The target is a PIN-domain nucleic acid-binding protein from Pyrobaculum.

Target sequence: MLSASVFNIGEAASALDKKARQGELRGDAKTAVSLMLREMAILSRMGGLVLVPIGLRVVKASIRIALAHHLYIADALQIASCLRVRCEALYTADQALAEAAEKEGVKAYVLR

Starting binder sequence: MALHKVPESKELNLASYAGILYLEFAVPGEGKSDEELKELVIKELEKEEDPDFKKRAEILKSFKHKFYEPDFVEKLAERFKQ

Here is the predicted structure of the unmutated complex.
């Protein structure tokens, strides 16, 4: 089962908006975000996805992690969210994020 | 972007589903109140054939916390366990 932070939804929506402004989408950004959320809803209904909230507990952990590992706060948030739900693994394309996650005791895999 | 592999939790999955439905219905965004969005989520849960979803819809109707609270999904999941 996978988890995503509510922040990841915002990041994906922002990325879709950028693609729409660059003419890389067939439709507009609002439609693309609706389709993404529909797909996430289907996955969650099937037991494949949970959301991780971002409250002060997660923010506190992300500040510590960012300062300890010299990460942008968005990257530290991924590790903090993983720790919050006691995730079994973190998957990322970012080597530095994976290395920091390992130092925090989070098993991490670098995607190619 | 990062993805996390987590242990299974049926209650957290169902609470997450409610949260995602709220966001999906909110994306058209044209002045729907939180109460209107909650009603849409409840109706979607009531459409499911599985009676467990109807039970969850009844719980959500009386749930005192609002979707905009930062730990709404976790609180709803805890309520689903009761």
């Amino acid at each position: 089962m996978l988890s995503a932070s509510v922040f990841n939804i915002g990041e994906a929506a922002s990325a879709l908006d950028k693609k729409a402004r660059q003419g890389e989408l067939r439709g507009d950004a609002k439609t693309a975000v609706s389709l993404m959320l529909r797909e996430m809803a289907i996955l969650s209904r099937m037991g494949g996805l949970v959301l991780v909230p971002i409250g002060l507990r997660v923010v506190k952990a992300s500040i510590r992690i960012a300062l300890a590992h010299h990460l942008y706060i968005a990257d530290a948030l991924q590790i903090a969210s993983c720790l919050r739900v006691r995730c079994e693994a973190l998957y990322t394309a970012d080597q530095a994020l994976a290395e920091a996650a390992e130092k925090e005791g989070v098993k991490a895999y670098v995607l190619r | 972007m990062a993805l996390h592999k987590v242990p299974e939790s049926k209650e957290l999955n169902l609470a997450s589903y409610a949260g995602i439905l709220y966001l999906e219905f909110a994306v058209p965004g044209e002045g729907k109140s939180d109460e209107e969005l909650k009603e849409l989520v409840i109706k979607e849960l009531e459409k499911e054939e599985d009676p467990d979803f109807k039970k969850r819809a009844e719980i959500l109707k009386s749930f005192k916390h609002k979707f905009y609270e930062p730990d709404f999904v976790e609180k709803l999941a805890e309520r689903f366990k009761q």

All structures and binding outcomes here were computed, and none was measured.

## Round 1

E24L+P28E was favored by the calculation and became the current lead. In the binder's first helix, Leu24 gave up glutamate's salt bridge to target Arg38 but lay against Ser34, Leu37 and Arg38. Glu28 took over the bridge and hydrogen-bonded to target Ser34, replacing proline's backbone bond to Lys30. The pair plausibly added nonpolar contact while keeping the charge pairing.

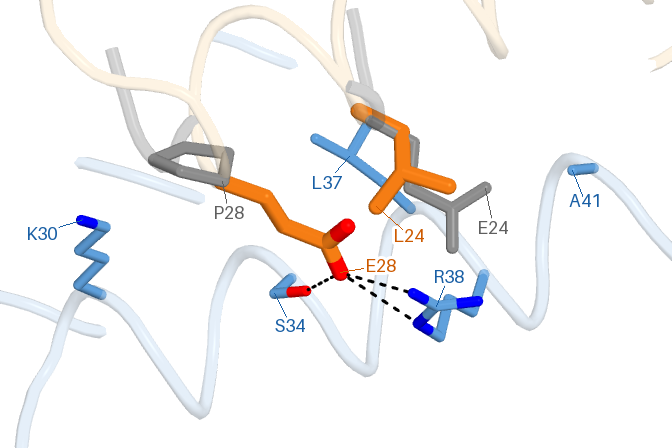
E24L+P28E near target Ser34, Leu37 and Arg38, with old side chains gray, new ones orange and target residues blue. Each close-up shows one of several predicted models, with close polar atoms joined by dashes; a bond that most other predictions lack is treated as absent in the text.

## Round 2

H4K+E28P was strongly disfavored. In the binder's N-terminal strand, Lys4 kept the backbone pairing with target Ser3 but lost histidine's additional hydrogen bond to that residue and its contact with Cys87. Pro28 again bonded to target Lys30, leaving Arg38 without a salt bridge. Either mutation could have contributed.

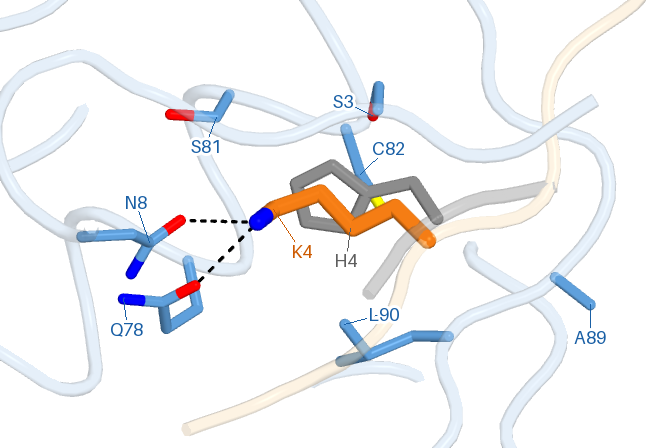
H4K among target Ser3, Gln78, Ser81, Cys82 and Leu90.

## Round 3

The calculation disfavored L24Q+V27G. Gln24 retained contact with target Arg38 but left Ser34 and Leu37, while Gly27 lost valine's contacts with target Val33 and Leu37. Uncovering this nonpolar patch probably hurt, and glycine may also have destabilized the helix.

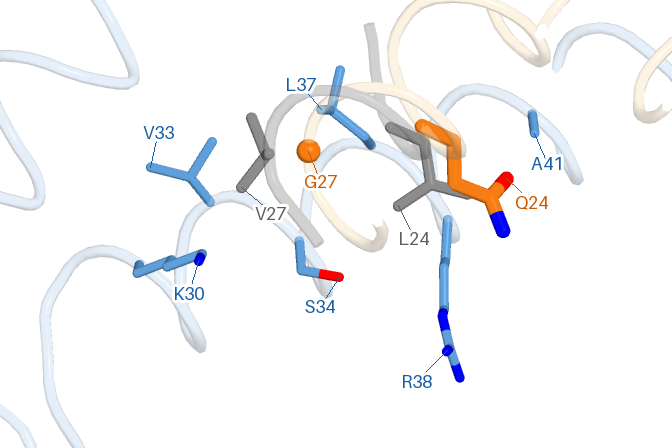
L24Q+V27G facing target Val33, Ser34, Leu37 and Arg38.

## Round 4

N13S was favored and carried forward. Like asparagine, this first-helix serine hydrogen-bonded to the backbone of target Ser44 and Leu49 and touched Gly47. Bonds from the backbone of binder residues 13 and 17 to Ser44 disappeared, so the contacts did not explain the gain. A smaller side chain may simply fit better.

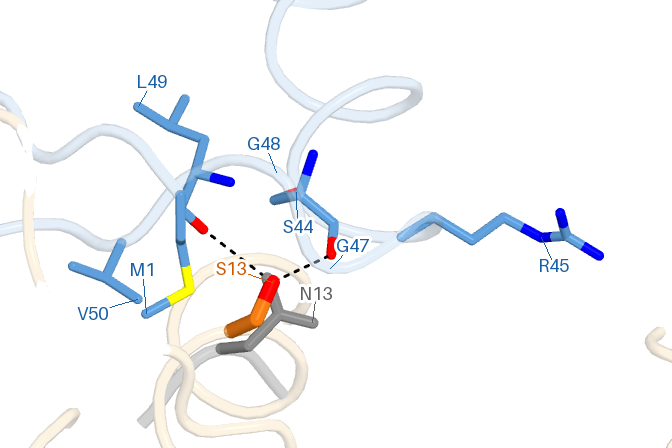
N13S beside target Ser44, Gly47 and Leu49.

## Round 5

H4L made little difference to the calculation and was not kept. Leucine preserved the strand pairing and the contacts with target Ser81, Cys82, Cys87 and Leu90, but lost histidine's side-chain hydrogen bonds to Ser3 and Gln78. Nonpolar filling of this site apparently sufficed here.

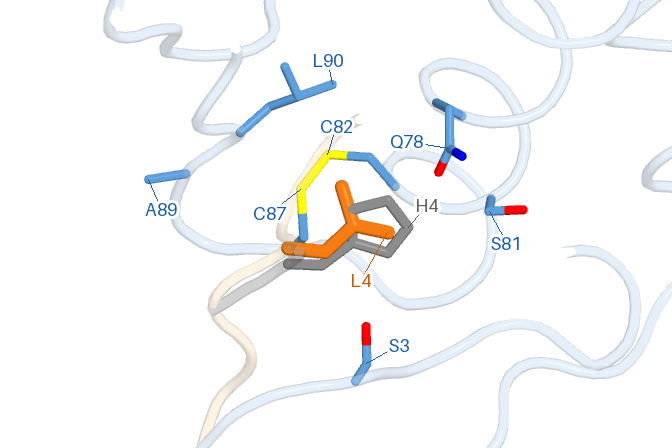
H4L among target Ser3, Ser81, Cys82, Cys87 and Leu90.

## Round 6

E28W was heavily disfavored, and the variant could not be reliably placed on the target. Glu28 had touched target Ser34 and paired with Arg38. Tryptophan cannot form that salt bridge and is much bulkier, though without a dependable structure the cause remained uncertain.

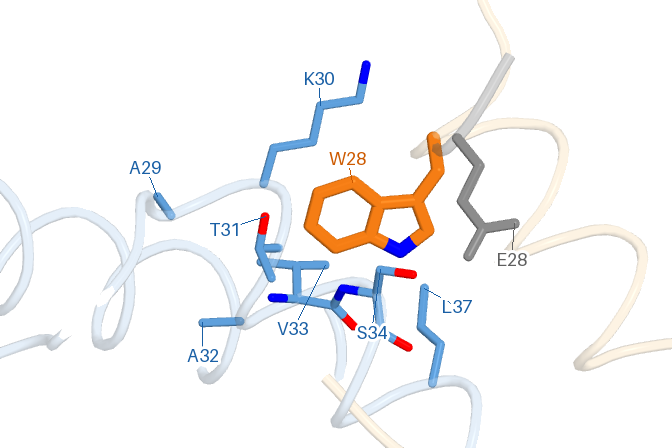
E28W laid onto the earlier design's pose, near target Lys30, Val33 and Ser34.

## Round 7

The calculation favored S9N+V73I, which became the current lead. Loop residue Asn9 only grazed target Met1 and Val50, much as serine had grazed Met1. In the fourth helix, the longer Ile73 settled against target Leu51, which valine had scarcely reached. Binder Ala2 also gained a backbone bond to target Gln78. The added hydrophobic contact is a plausible explanation, but neither mutation was tested alone.

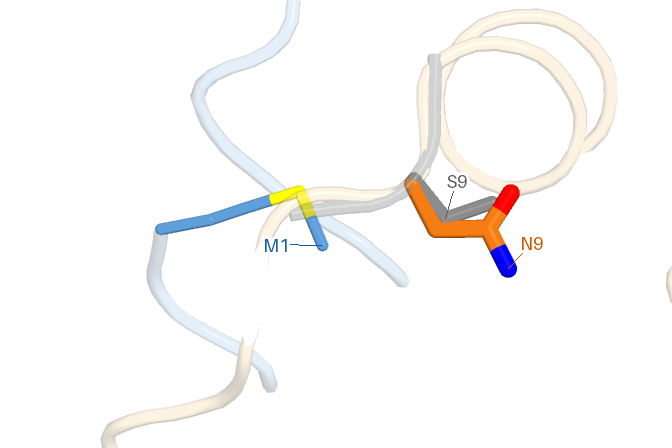
S9N next to target Met1.

## Round 8

L12F was neither favored nor disfavored, so Leu12 stayed. The ring extended this first-helix position's reach from target Val50 to Leu51 and Val85, while binder Val27 lost touch with target Val33. The site accepted more bulk without a predicted benefit.

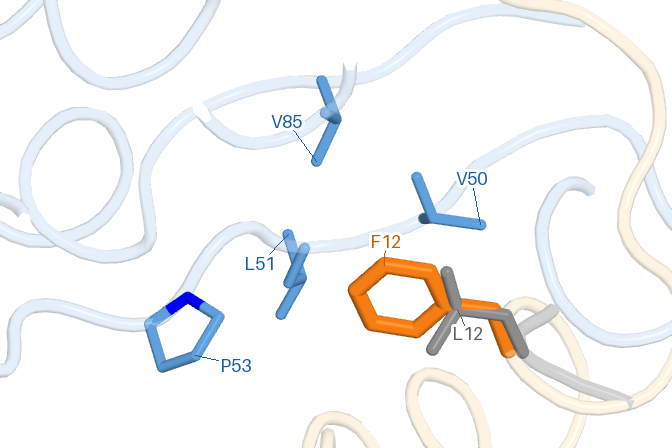
L12F against target Val50, Leu51 and Val85.

## Round 9

Y17H+F53Y left the prediction essentially unchanged and was set aside. His17 kept tyrosine's contacts with target Ala41, Ser44 and Arg45 and added hydrogen bonds to Ala41 and Ser44. In the third helix, Tyr53 stayed against target Arg45 and bonded to its backbone. The new bonds may only have repaid the cost of displacing water.

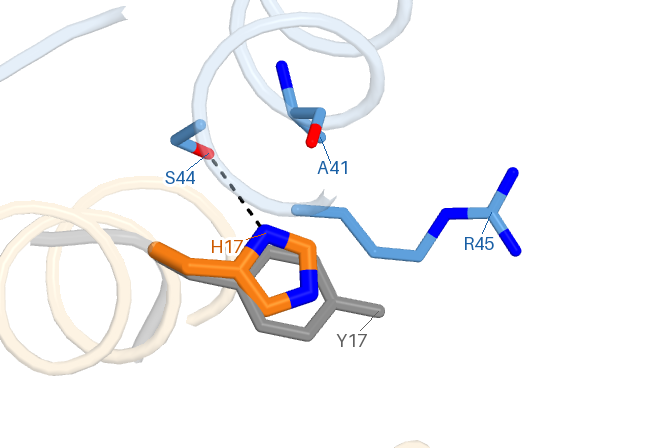
Y17H facing target Ala41, Ser44 and Arg45.

## Round 10

S13R was disfavored by the calculation. Arginine reached target Met1 and Val50 and bonded to the backbone of Ser44 and Arg45, but lost serine's hydrogen bond to Leu49. Both asparagine and serine had made that bond, suggesting that the site suits a short polar group better than a long cation.

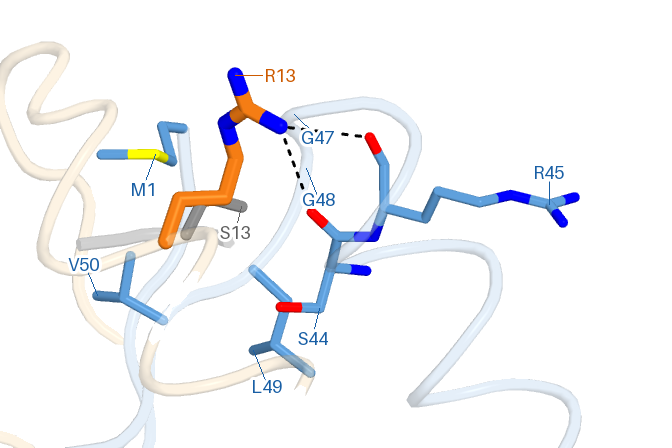
S13R near target Met1, Ser44, Arg45, Leu49 and Val50.

## Round 11

For L3R+E30K, the calculation was unfavorable. Arg3 kept leucine's backbone pairing with target Tyr91, but neighboring binder Ala2 lost its bonds to target Asn8 and Gln78. The binder's loop residue 30, which as glutamate had brushed target Lys30, made no lasting contact as lysine. A disturbed N-terminus or repulsion between the lysines could account for the result.

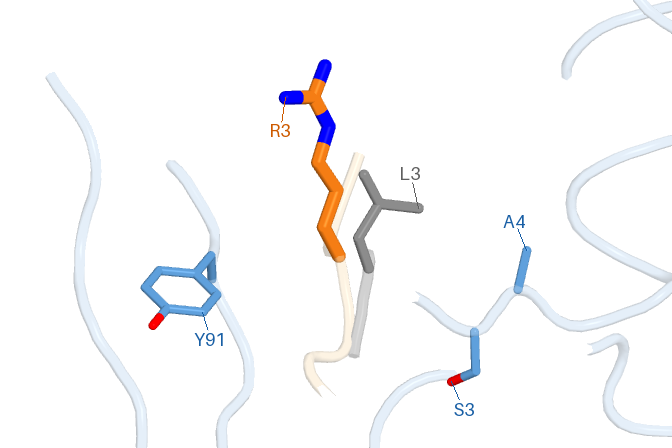
L3R alongside target Ser3, Ala4 and Tyr91.

## Round 12

E28A+F53K was sharply disfavored and yielded no trustworthy complex. Alanine removed the carboxylate that had paired with target Arg38, and lysine put a positive charge where phenylalanine had rested against target Arg45. Both changes plausibly suited this basic helix poorly, but their effects could not be separated.

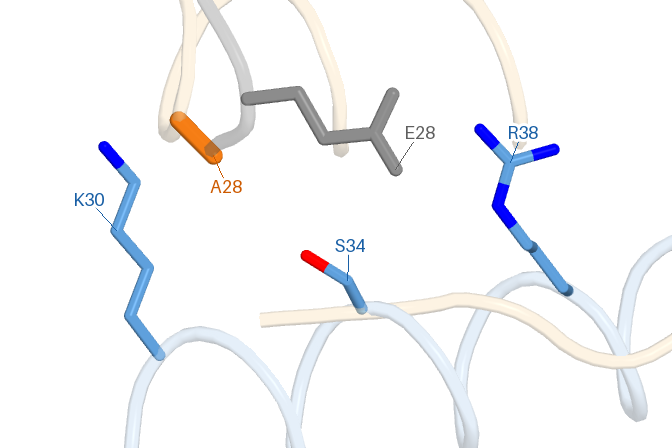
E28A laid onto the earlier design's pose, near target Lys30, Ser34 and Arg38.

## Round 13

The calculation strongly disfavored H4L+S13R. As before, Leu4 lacked histidine's side-chain hydrogen bonds, and Arg13 missed target Leu49. In addition, binder Met1 left target Asn8, and binder Ala2 lost its bonds to Asn8 and Gln78. H4L had been neutral in an earlier lead and S13R alone less damaging, so histidine's bonds may matter more once another site is compromised.

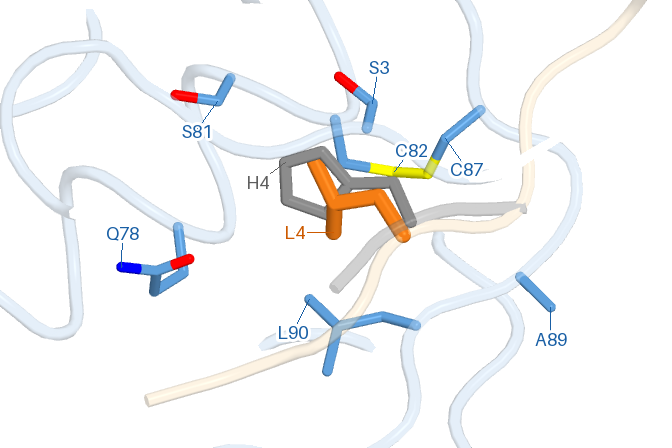
H4L surrounded by target Ser3, Gln78, Cys82, Cys87 and Leu90.

## Round 14

A2F+V6I was disfavored. Phe2 touched target Gln78 and Thr92 but lost alanine's contact with Leu90 and its backbone bonds to Asn8 and Gln78. In the binder's strand, Ile6 retained valine's contacts and added target Val50. The losses clustered at position 2, hinting that the ring displaced the backbone, though neither change was isolated.

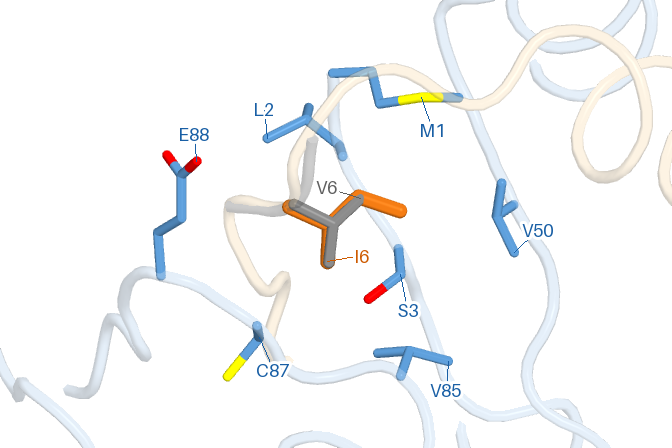
V6I among target Met1, Leu2, Ser3, Val50, Val85 and Cys87.

## Round 15

I20H+L23Q was also disfavored by the calculation. His20 stayed against target Met40, Ala41 and Leu51 and hydrogen-bonded to Ser44, but lost isoleucine's contact with Leu37. Gln23 still touched target Leu37, now with a polar side chain. Burying polar groups against this hydrophobic surface probably cost more than the new bond returned.

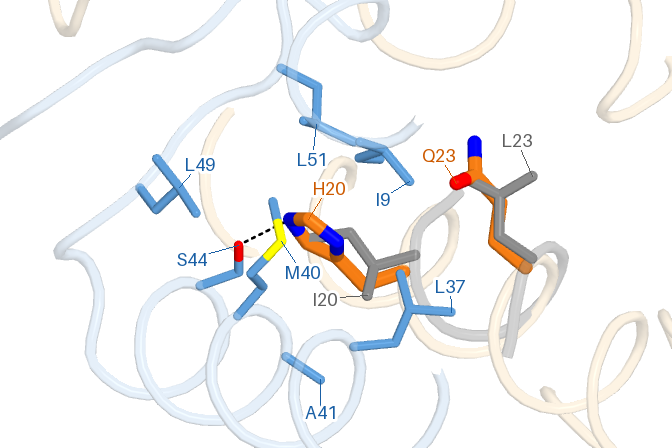
I20H+L23Q facing target Leu37, Met40, Ala41, Ser44 and Leu51.

## Round 16

L40E+E74F was favored and kept. Position 40, in the second helix, made no persistent target contact as either residue. In the fourth helix, Phe74 traded glutamate's salt bridge with target Arg84 for close contact with Pro53, Arg84 and Val85. Binder Lys5 also came to lie against target Ala89 and Tyr91. Aromatic coverage is the more direct explanation, although Glu40 may have contributed indirectly.

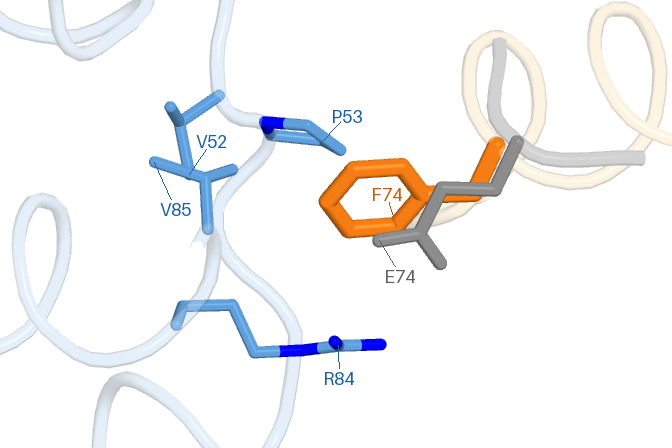
E74F against target Pro53, Arg84 and Val85.

## What the predictions favor

The round 16 design was the best overall, strongly favored over the start and with a confidently predicted interface. It carried S9N+N13S+E24L+P28E+L40E+V73I+E74F.

Final binder sequence: MALHKVPENKELSLASYAGILYLLFAVEGEGKSDEELKEEVIKELEKEEDPDFKKRAEILKSFKHKFYEPDFIFKLAERFKQ

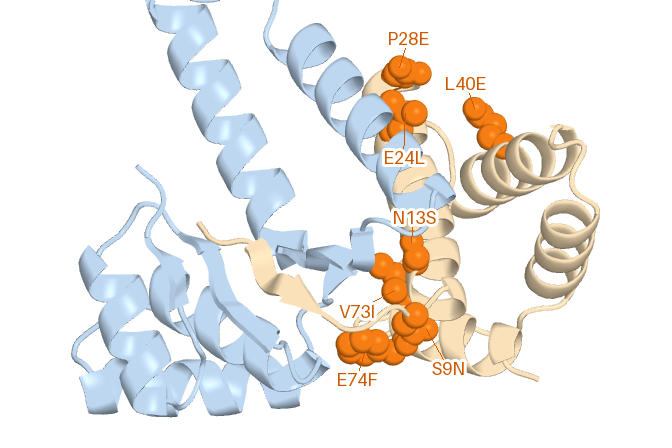
The whole final complex, with the target pale blue, the binder pale orange and side chains that differ from the start as orange spheres.

The predictions favor a binder whose residues 3 to 6 pair, backbone to backbone, with target Met1, Ser3, Glu88, Ala89 and Tyr91. Small Ala2 and hydrogen-bonding His4 suit this region, with leucine tolerated at position 4 as a lone change.

Along the first helix, they favor a short polar residue at 13, reaching the backbone of target Ser44 and Leu49, and nonpolar residues at 20, 23, 24 and 27, covering the surface around target Val33, Leu37 and Met40. Glu28 supplies the partner for target Arg38, and every variant that replaced it fared much worse. Rings at 17 and 53, together with Glu48, meet target Arg45. In the fourth helix, hydrophobic Ile73 and Phe74 cover target Leu51, Pro53 and Val85.

The changes to avoid are arginine at 13 and tryptophan at 28. On the weaker evidence of paired mutations, the predictions also argue against polar residues or glycine on the hydrophobic helix face, bulk at 2, and new positive charges at 3, 4, 30 or 53. Extra contacts or hydrogen bonds did not by themselves ensure better predicted binding.